# Nanobody edits against a gammaproteobacterial carrier domain

The target was a carrier domain-containing protein from Gammaproteobacteria, possibly just one domain of the full protein.

Target sequence: MTDYQEYLDFLYSALAFQNKKQLVLSEDTALVADMGLSSLEVMEFIEKIEDHFDISIPLNILPDVNTIGDLAKKVRELNL

The site was mostly helical and mostly uncharged. One side ran from Leu37 to Met43, the other from Leu59 to Asn66, with Val32 also contributing.

The starting binder was a nanobody (VHH): EVQLVESGGGLVQAGGSLRLSCVASGIISSDSLMAWYRQPPGNERDWVATIIRESTHYADSVKGRFTVSRDNAKNTLYLQMNSLEPEDTATYYCWDLDNQIWGQGTLVTVSS

This is the structural model for those sequences.
């Protein structure tokens, strides 16, 4: 069993430099709509996650990942 | 508001070629990630190819046969499909990350 909060906490820390508006991040925070990340920033964020967990995130899921929580759930599934 | 419209699909014999187009009805940033996906009949959506600026990426199943490109002056994303196989049969969709929008799809049928 994997602690979902541990995935969220890492994702929050990995977004620290991109969080220029200093939003209070939550699992419901949208990467594009709320944080305003560019396509390049989204891909950089994904690379940080892949490096940290030593996983490969398939590009097939990108249209389904809107919020930090969406991504955290997918990363947890891949890392189980 | 931006809309994406795919075209160029059709029936083609194995070994043939098709070029798909995806025209945006509004302005899309040249830096936006755009991609092609496909949904084979009765199956889940599969990633095909991605372009961001000059960088291109391909699924292993299409690498070497398909080429993604964009013409920013025409607001158009292209997918050149060569050496088509029956397994390439699907509805092909374009997608834009910055606007988070899909096109309505264009059907490609590859006969053996």
């Amino acid at each position: 069993m994997t602690d979902y909060q541990e995935y969220l906490d890492f994702l929050y820390s990995a977004l620290a430099f991109q969080n220029k508006k200093q939003l209070v991040l939550s699992e419901d925070t949208a990467l594009v709509a709320d944080m305003g990340l560019s396509s390049l920033e989204v891909m950089e964020f994904i690379e940080k996650i892949e490096d940290h967990f030593d996983i490969s995130i398939p590009l097939n899921i990108l249209p389904d990942v809107n919020t930090i929580g969406d991504l955290a759930k997918k990363v947890r599934e891949l890392n189980l | 508001e931006v809309q994406l419209v795919e075209s160029g699909g059709g029936l083609v014999q194995a070994g043939g070629s098709l070029r798909l187009s995806c025209v945006a009805s509004g302005i899309i940033s040249s830096d936006s990630l755009m991609a092609w996906y496909r949904q084979p009949p009765g199956n889940e959506r599969d990633w095909v190819a991605t372009i961001i600026r000059e960088s291109t990426h391909y699924a292993d199943s299409v690498k070497g046969r398909f080429t993604v490109s964009r013409d920013n002056a025409k607001n158009t994303l292209y997918l050149q499909m060569n050496s088509l196989e029956p397994e390439d049969t699907a509805t092909y969709y374009c997608w834009d990350l910055d606007n988070q929008i899909w096109g309505q799809g264009t059907l490609v049928t590859v006969s053996s």

Residues are numbered sequentially along each chain, without an antibody numbering scheme. Every structure and outcome here was computed, and none was measured.

In the starting model, the binder's CDR loops gathered around the target's Ser39, while its framework residues Tyr37, Arg45, Trp47 and Trp102 lay along target residues 59 to 64. Each variant was compared with the reference, meaning the best design up to that point.

## Leu97Ala

The binder's Leu97, in CDR3, packed against the target's Ser39 and Val42. Compared with the reference, Leu97Ala produced looser predicted binding. The variant could not be placed on the target with confidence. Alanine keeps only a methyl group, so it probably fell short of the surface that leucine had covered.

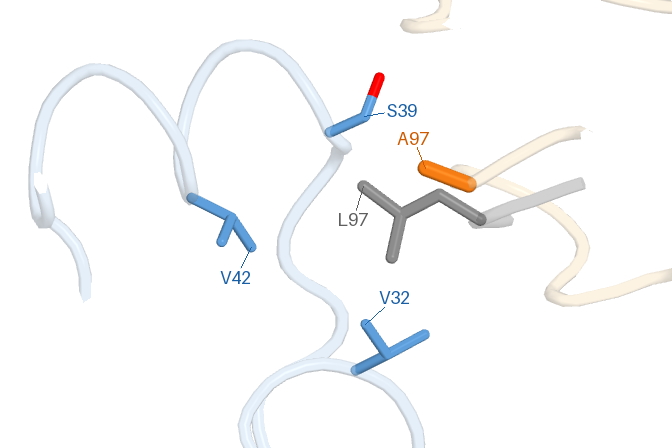
Leu97Ala beside target Val32, Ser39 and Val42, with the old side chain gray, the new one orange and the target's residues blue. These views use one predicted model apiece and draw its polar contacts as dashes; only those that persist from model to model count as bonds in the text.

## Asp98Gln

Asp98, in CDR3, hydrogen-bonded to the target's Ser39. The predicted verdict on Asp98Gln was a gain, and it became the reference. Glutamine kept that bond, added hydrogen bonds to the target backbone at Leu37 and Ser39, and packed against Ser38. The binder's Leu97 also picked up target Leu62. A longer side chain that can both donate and accept hydrogen bonds probably suited this exposed backbone.

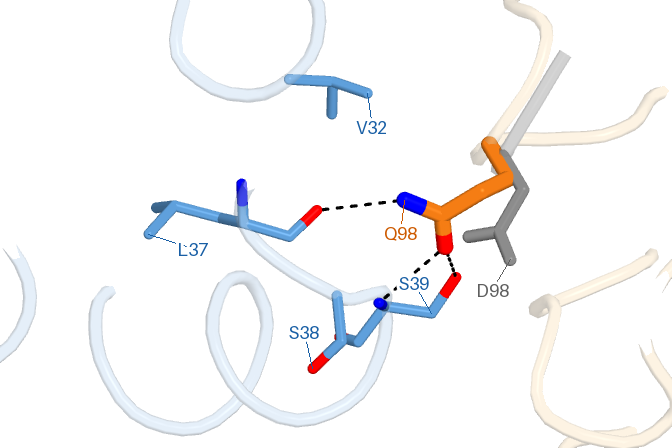
Asp98Gln with target Val32, Leu37, Ser38 and Ser39.

## Glu54Gly

Glu54, in CDR2, had no lasting contact with the target. Modelled binding was essentially unaffected by Glu54Gly, and the edit was not kept. Glycine made no steady contact either. Elsewhere, the binder's Tyr37 gained packing against target Asn60, and its Arg53 against target Leu40, without evident benefit.

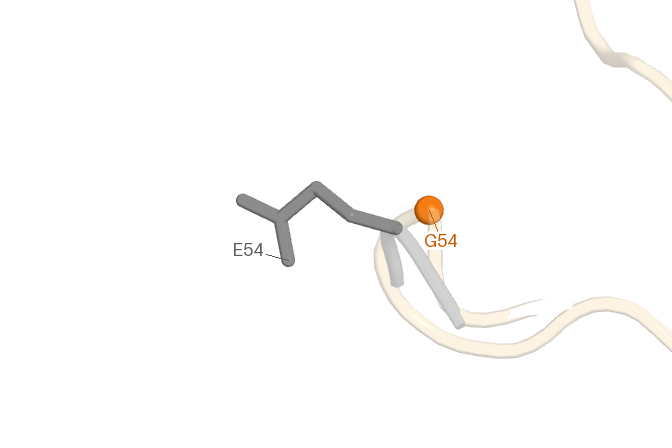
Glu54Gly, with no target residue near enough to draw.

## Leu97Arg

In the reference, the binder's Leu97 lay against target Ser39, Val42 and Leu62. From that baseline, Leu97Arg sharply lowered predicted affinity. No reliable pose emerged. Arginine has ample length, but it presumably brought a charge into a largely nonpolar spot with nothing to compensate for it.

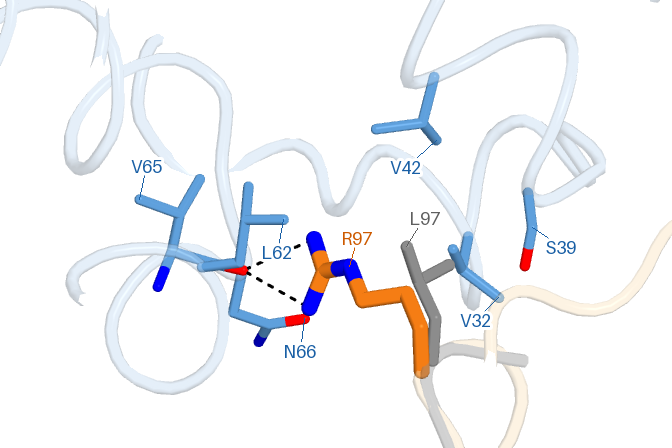
Leu97Arg among target residues including Ser39, Val42 and Leu62.

## Ile52Val

Ile52, in CDR2, rested on the target's Ser39 and Leu40. Ile52Val was expected to weaken binding and was set aside. Valine still reached Leu40 but lost Ser39, while the binder's Arg53 gained contact with Leu40. Being a carbon shorter, valine seemed too small to span both target residues.

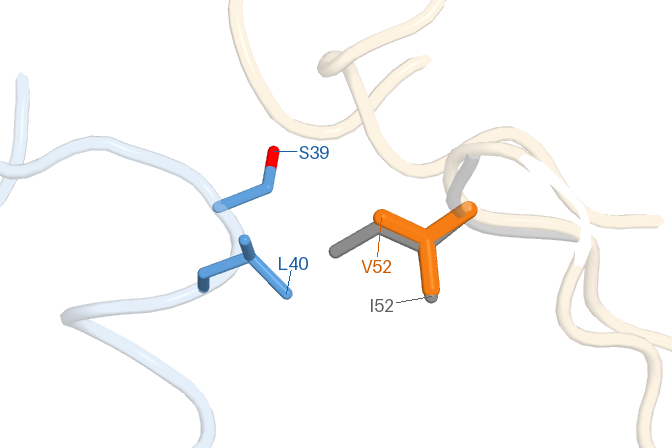
Ile52Val with target Ser39 and Leu40.

## Gln100Phe

Gln100, in CDR3, only grazed the target's Val65 and Asn66. Gln100Phe gave tighter predicted binding than the reference and replaced it. The ring packed against target Pro63, Val65 and Asn66. The binder's Leu33 took over contact with target Leu62 from Leu97, and its Tyr37 gained target Asn60. A broad, flat ring probably covered this patch better than a flexible amide could.

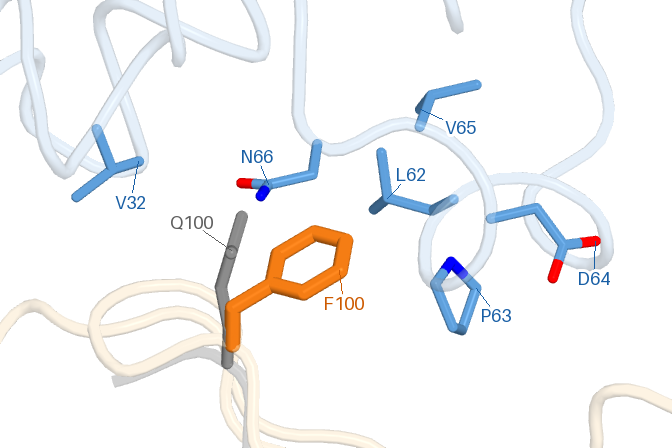
Gln100Phe among target residues including Pro63, Val65 and Asn66.

## Asn99Leu

Asn99, in CDR3, made no steady contact with the target. Asn99Leu came out as a predicted gain and was carried into the reference. Leucine did not engage the target either, so the contacts left the result unexplained. An effect on the shape of the loop was possible.

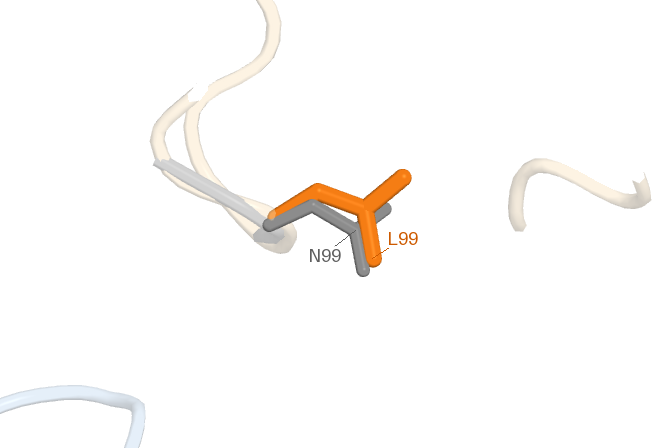
Asn99Leu, with no target residue close enough to appear.

## Leu33Ile

Leu33, in CDR1, hydrogen-bonded through its backbone to target Ser39 and packed against Met43. Computed binding was greatly diminished by Leu33Ile, which was dropped.

Isoleucine kept both interactions and added packing on Ser39, but the framework contacts changed. The binder's Arg45 lost its salt bridge to target Asp64 and its hydrogen bond to the Asn60 backbone. Binder Tyr37 moved its hydrogen bond from the target's Leu59 backbone to that of Asn60, and binder Thr50 and Ile52 now met Leu59. Branching next to the backbone may have shifted how the whole nanobody sat.

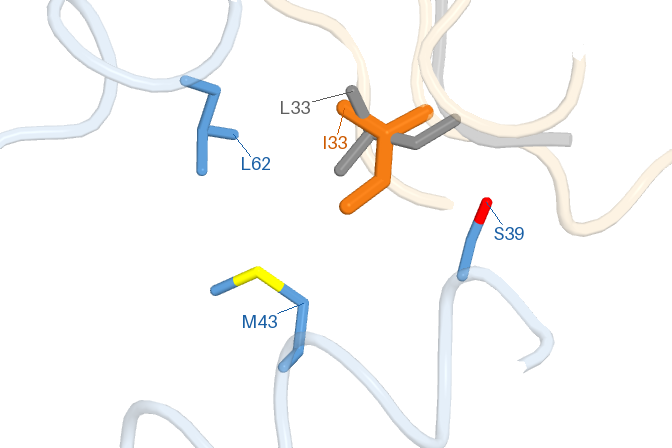
Leu33Ile with target Ser39, Met43 and Leu62.

## Phe100Leu

The binder's Phe100 covered target Pro63, Val65 and Asn66. Against the reference, Phe100Leu lowered predicted affinity by a wide margin. Leucine merely brushed Asn66. Hydrophobicity alone was apparently insufficient without the reach and flat face of the ring.

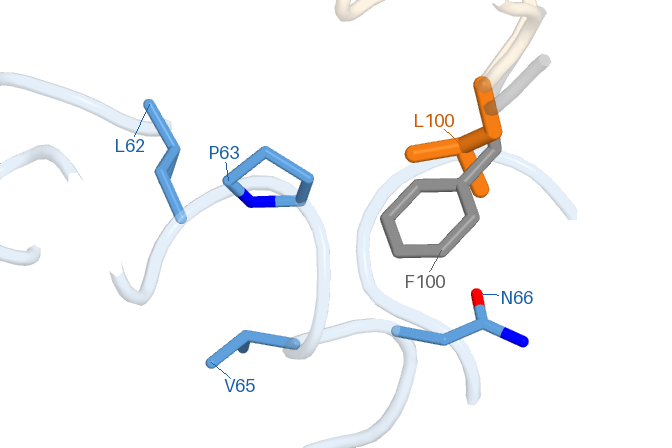
Phe100Leu with target Leu62, Pro63, Val65 and Asn66.

## Ile52Leu and Arg53Ile

In CDR2, Ile52 touched target Ser39 and Leu40, and Arg53 lay against Leu40. Together, Ile52Leu and Arg53Ile were expected to improve binding, and both entered the reference. Leu52 retained both of its target partners, whereas Ile53 had no steady contact. The contacts offered no clear reason for the gain, and since neither edit was tried alone, neither could be credited.

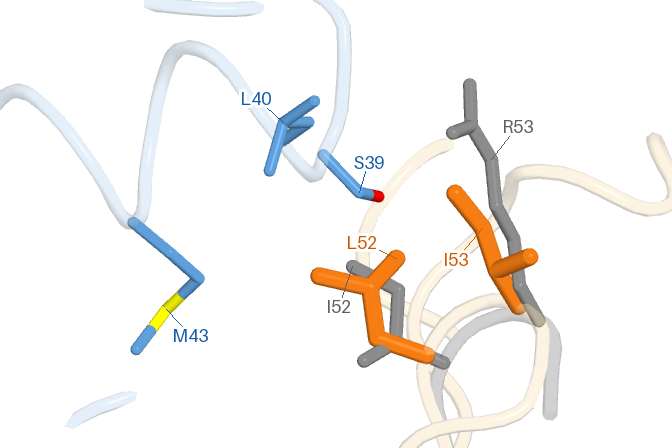
Ile52Leu and Arg53Ile with target Ser39, Leu40 and Met43.

## Asp31Leu

Asp31, in CDR1, sat at the margin of the interface, just brushing target Ser39. Asp31Leu produced much looser predicted binding than the reference. The variant had no dependable pose. So light a contact could hardly explain this, though the aspartate may have helped shape CDR1.

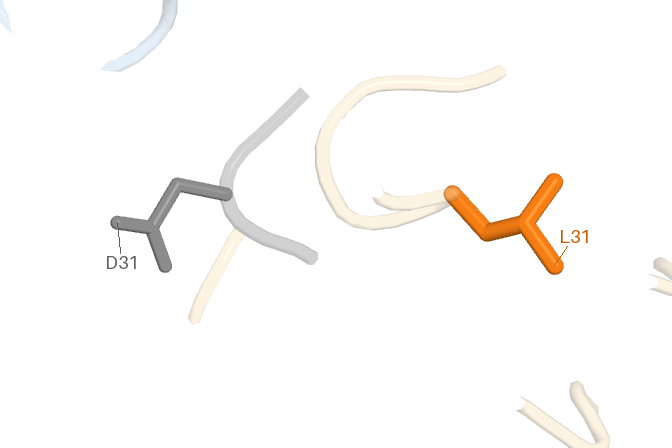
Asp31Leu laid onto the earlier design's pose, with no target residue near enough to draw.

## Gln98Phe

The binder's Gln98 hydrogen-bonded to target Ser39 and to the backbone of Leu37 and Ser39, and packed against Ser38 and Ser39. The computed verdict on Gln98Phe was a large loss. Phenylalanine contacted only target Val32. Binder Arg45 also lost its hydrogen bond to the target's Asn60 backbone, and binder Leu52 came off Ser39. The ring could not replace the amide's hydrogen bonds, which was the likely cost.

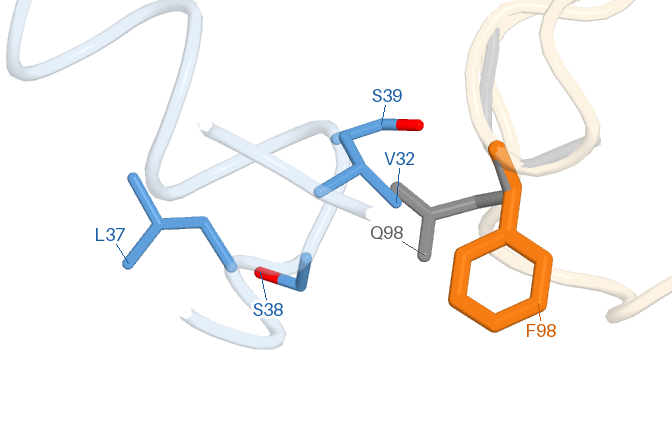
Gln98Phe with target Val32, Leu37, Ser38 and Ser39.

## Leu33Lys

The binder's Leu33 packed against target Met43 and Leu62, with its backbone bonded to Ser39. Predicted binding was severely diminished by Leu33Lys. The model found no convincing arrangement of the complex. A charged amine was probably costly to bury against methionine and leucine.

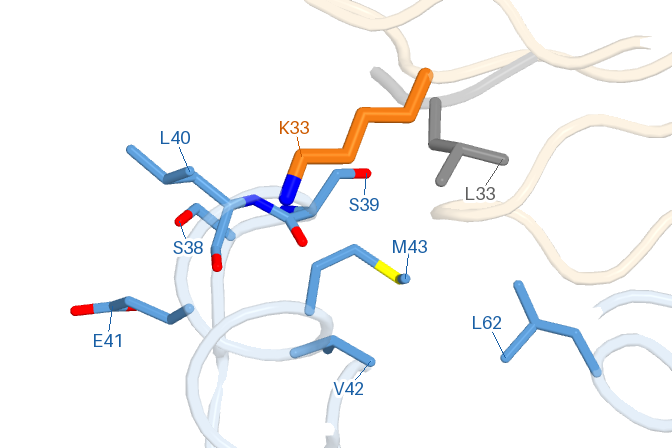
Leu33Lys laid onto the earlier design's pose, near target residues including Ser39, Met43 and Leu62.

## Leu33Asp

Leu33Asp put the opposite charge in place of the same binder leucine, next to target Met43 and Leu62. Relative to the reference, it lowered computed affinity steeply. Again the pose was uncertain. Both charges fared badly, which suggested that the nonpolar setting mattered more than the sign of the charge.

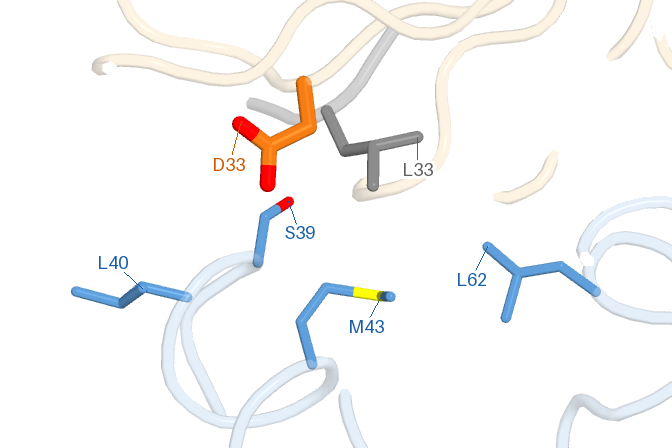
Leu33Asp laid onto the earlier design's pose, with target Ser39, Leu40, Met43 and Leu62.

## Trp95Tyr

Trp95, in CDR3, packed against the target's Leu62 and Pro63. Trp95Tyr was expected to weaken binding greatly. Tyrosine held on to Pro63 but lost Leu62. Although still aromatic, its single ring was probably too small to cover what the indole had.

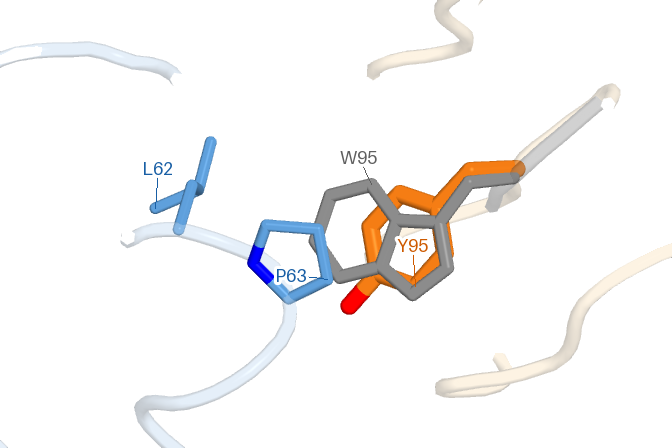
Trp95Tyr with target Leu62 and Pro63.

## Phe100Ile

Phe100Ile removed the binder ring that lay on target Pro63, Val65 and Asn66. Beside the reference, it produced far looser predicted binding. Isoleucine made only glancing contact with target Val32 and Asn66. Like leucine, it failed to reach Pro63, supporting the inference that this position needed a ring's size and shape.

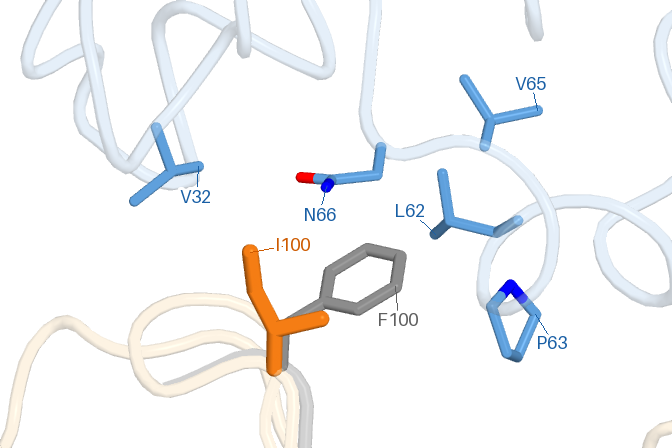
Phe100Ile among target residues including Val32, Pro63, Val65 and Asn66.

## Leu33Gln

Leu33Gln placed a neutral amide where the binder's leucine met target Met43 and Leu62. The predicted verdict was a heavy loss. No trustworthy pose was obtained, so charge was unlikely to be the whole problem here. Taken with the isoleucine result, the position seemed to need both leucine's nonpolar character and its shape.

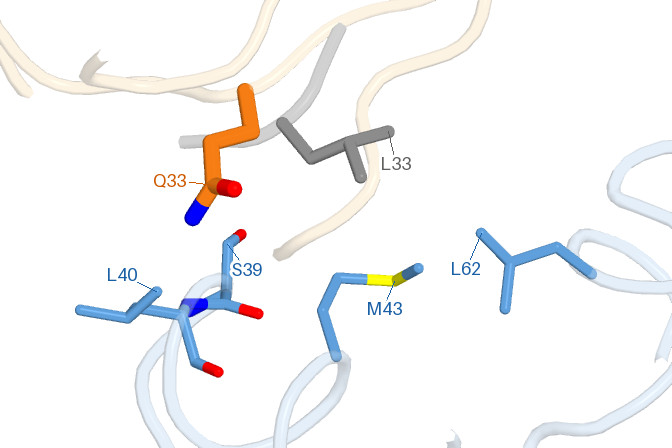
Leu33Gln laid onto the earlier design's pose, with target Ser39, Leu40, Met43 and Leu62.

## Ser32Gly

Ser32, in CDR1, lightly touched target Ser39. Modelled binding was about the same with Ser32Gly, and the reference stayed as it was. Glycine kept the faint contact, while the binder's Gln98 lost its hydrogen bond to the target's Leu37 backbone. Neither that bond alone nor the serine side chain appeared essential.

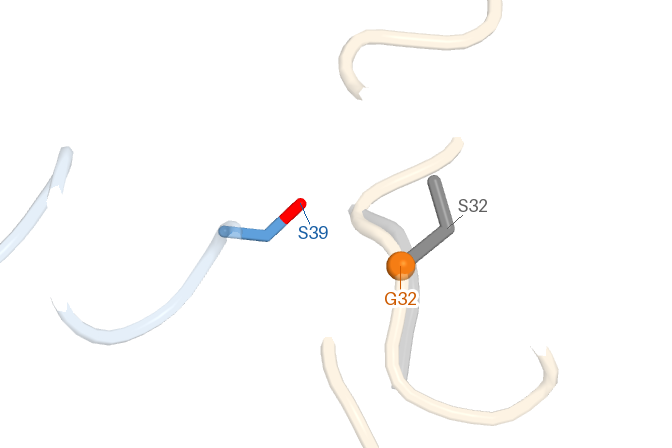
Ser32Gly beside target Ser39.

## Leu97Ser

The binder's Leu97 sat against target Ser39 and Val42. With the reference as the baseline, Leu97Ser greatly lowered predicted affinity. As with alanine and arginine, the binding pose could not be established. Serine is both short and polar, so it probably lacked the bulk and the hydrophobic surface that this spot favored.

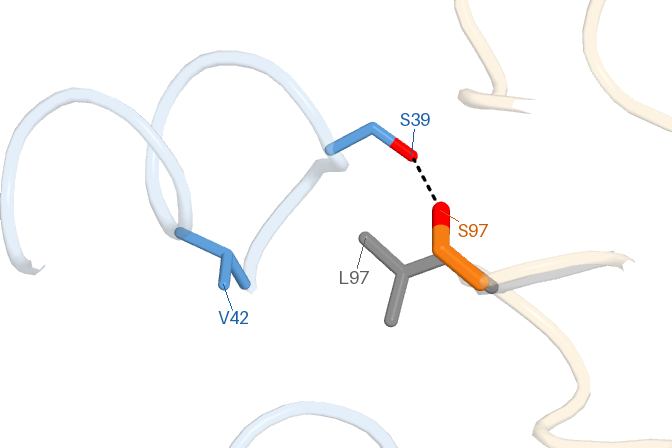
Leu97Ser with target Ser39 and Val42.

## The final design

The best design overall carried Ile52Leu, Arg53Ile, Asp98Gln, Asn99Leu and Gln100Phe. It was predicted to bind far better than the starting nanobody, and its interface was modelled with confidence.

Final sequence: EVQLVESGGGLVQAGGSLRLSCVASGIISSDSLMAWYRQPPGNERDWVATILIESTHYADSVKGRFTVSRDNAKNTLYLQMNSLEPEDTATYYCWDLQLFIWGQGTLVTVSS

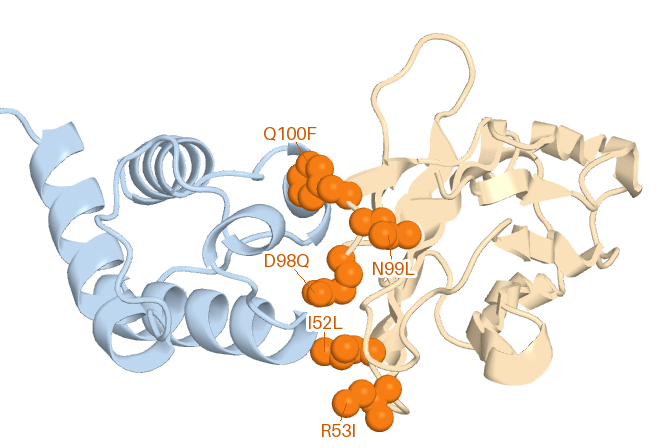
The whole final complex, with the target pale blue, the binder pale orange and the side chains that differ from the start as orange spheres.

## What this target wants from a binder

The predictions favored well-fitted nonpolar side chains at the center of the interface: the binder's Leu33 against target Met43 and Leu62, and its Leu97 against target Ser39 and Val42. Binder position 52 needed enough length to span target Ser39 and Leu40, which leucine and isoleucine both had.

Around the target's Pro63 they favored large aromatics, with binder Trp95 also reaching Leu62 and binder Phe100 extending over Val65 and Asn66. At target Leu37 to Ser39 the preference was polar, and glutamine at binder position 98 did better than aspartate or phenylalanine.

The binder's framework residues Tyr37, Arg45, Trp47 and Trp102 held the target's stretch from Leu59 to Asp64, with Arg45 forming a salt bridge to Asp64. They were never edited, so their importance was inferred from contacts. Binder positions 32 and 54 tolerated glycine, while leucine was favored at 99 and disfavored at 31 for reasons the contacts did not reveal.

The predictions argued against charged or polar side chains at binder positions 33 and 97, smaller ones at 52, 95 and 97, and aliphatic ones at 100. Even apparently conservative edits, such as Leu33Ile and Trp95Tyr, carried large predicted costs.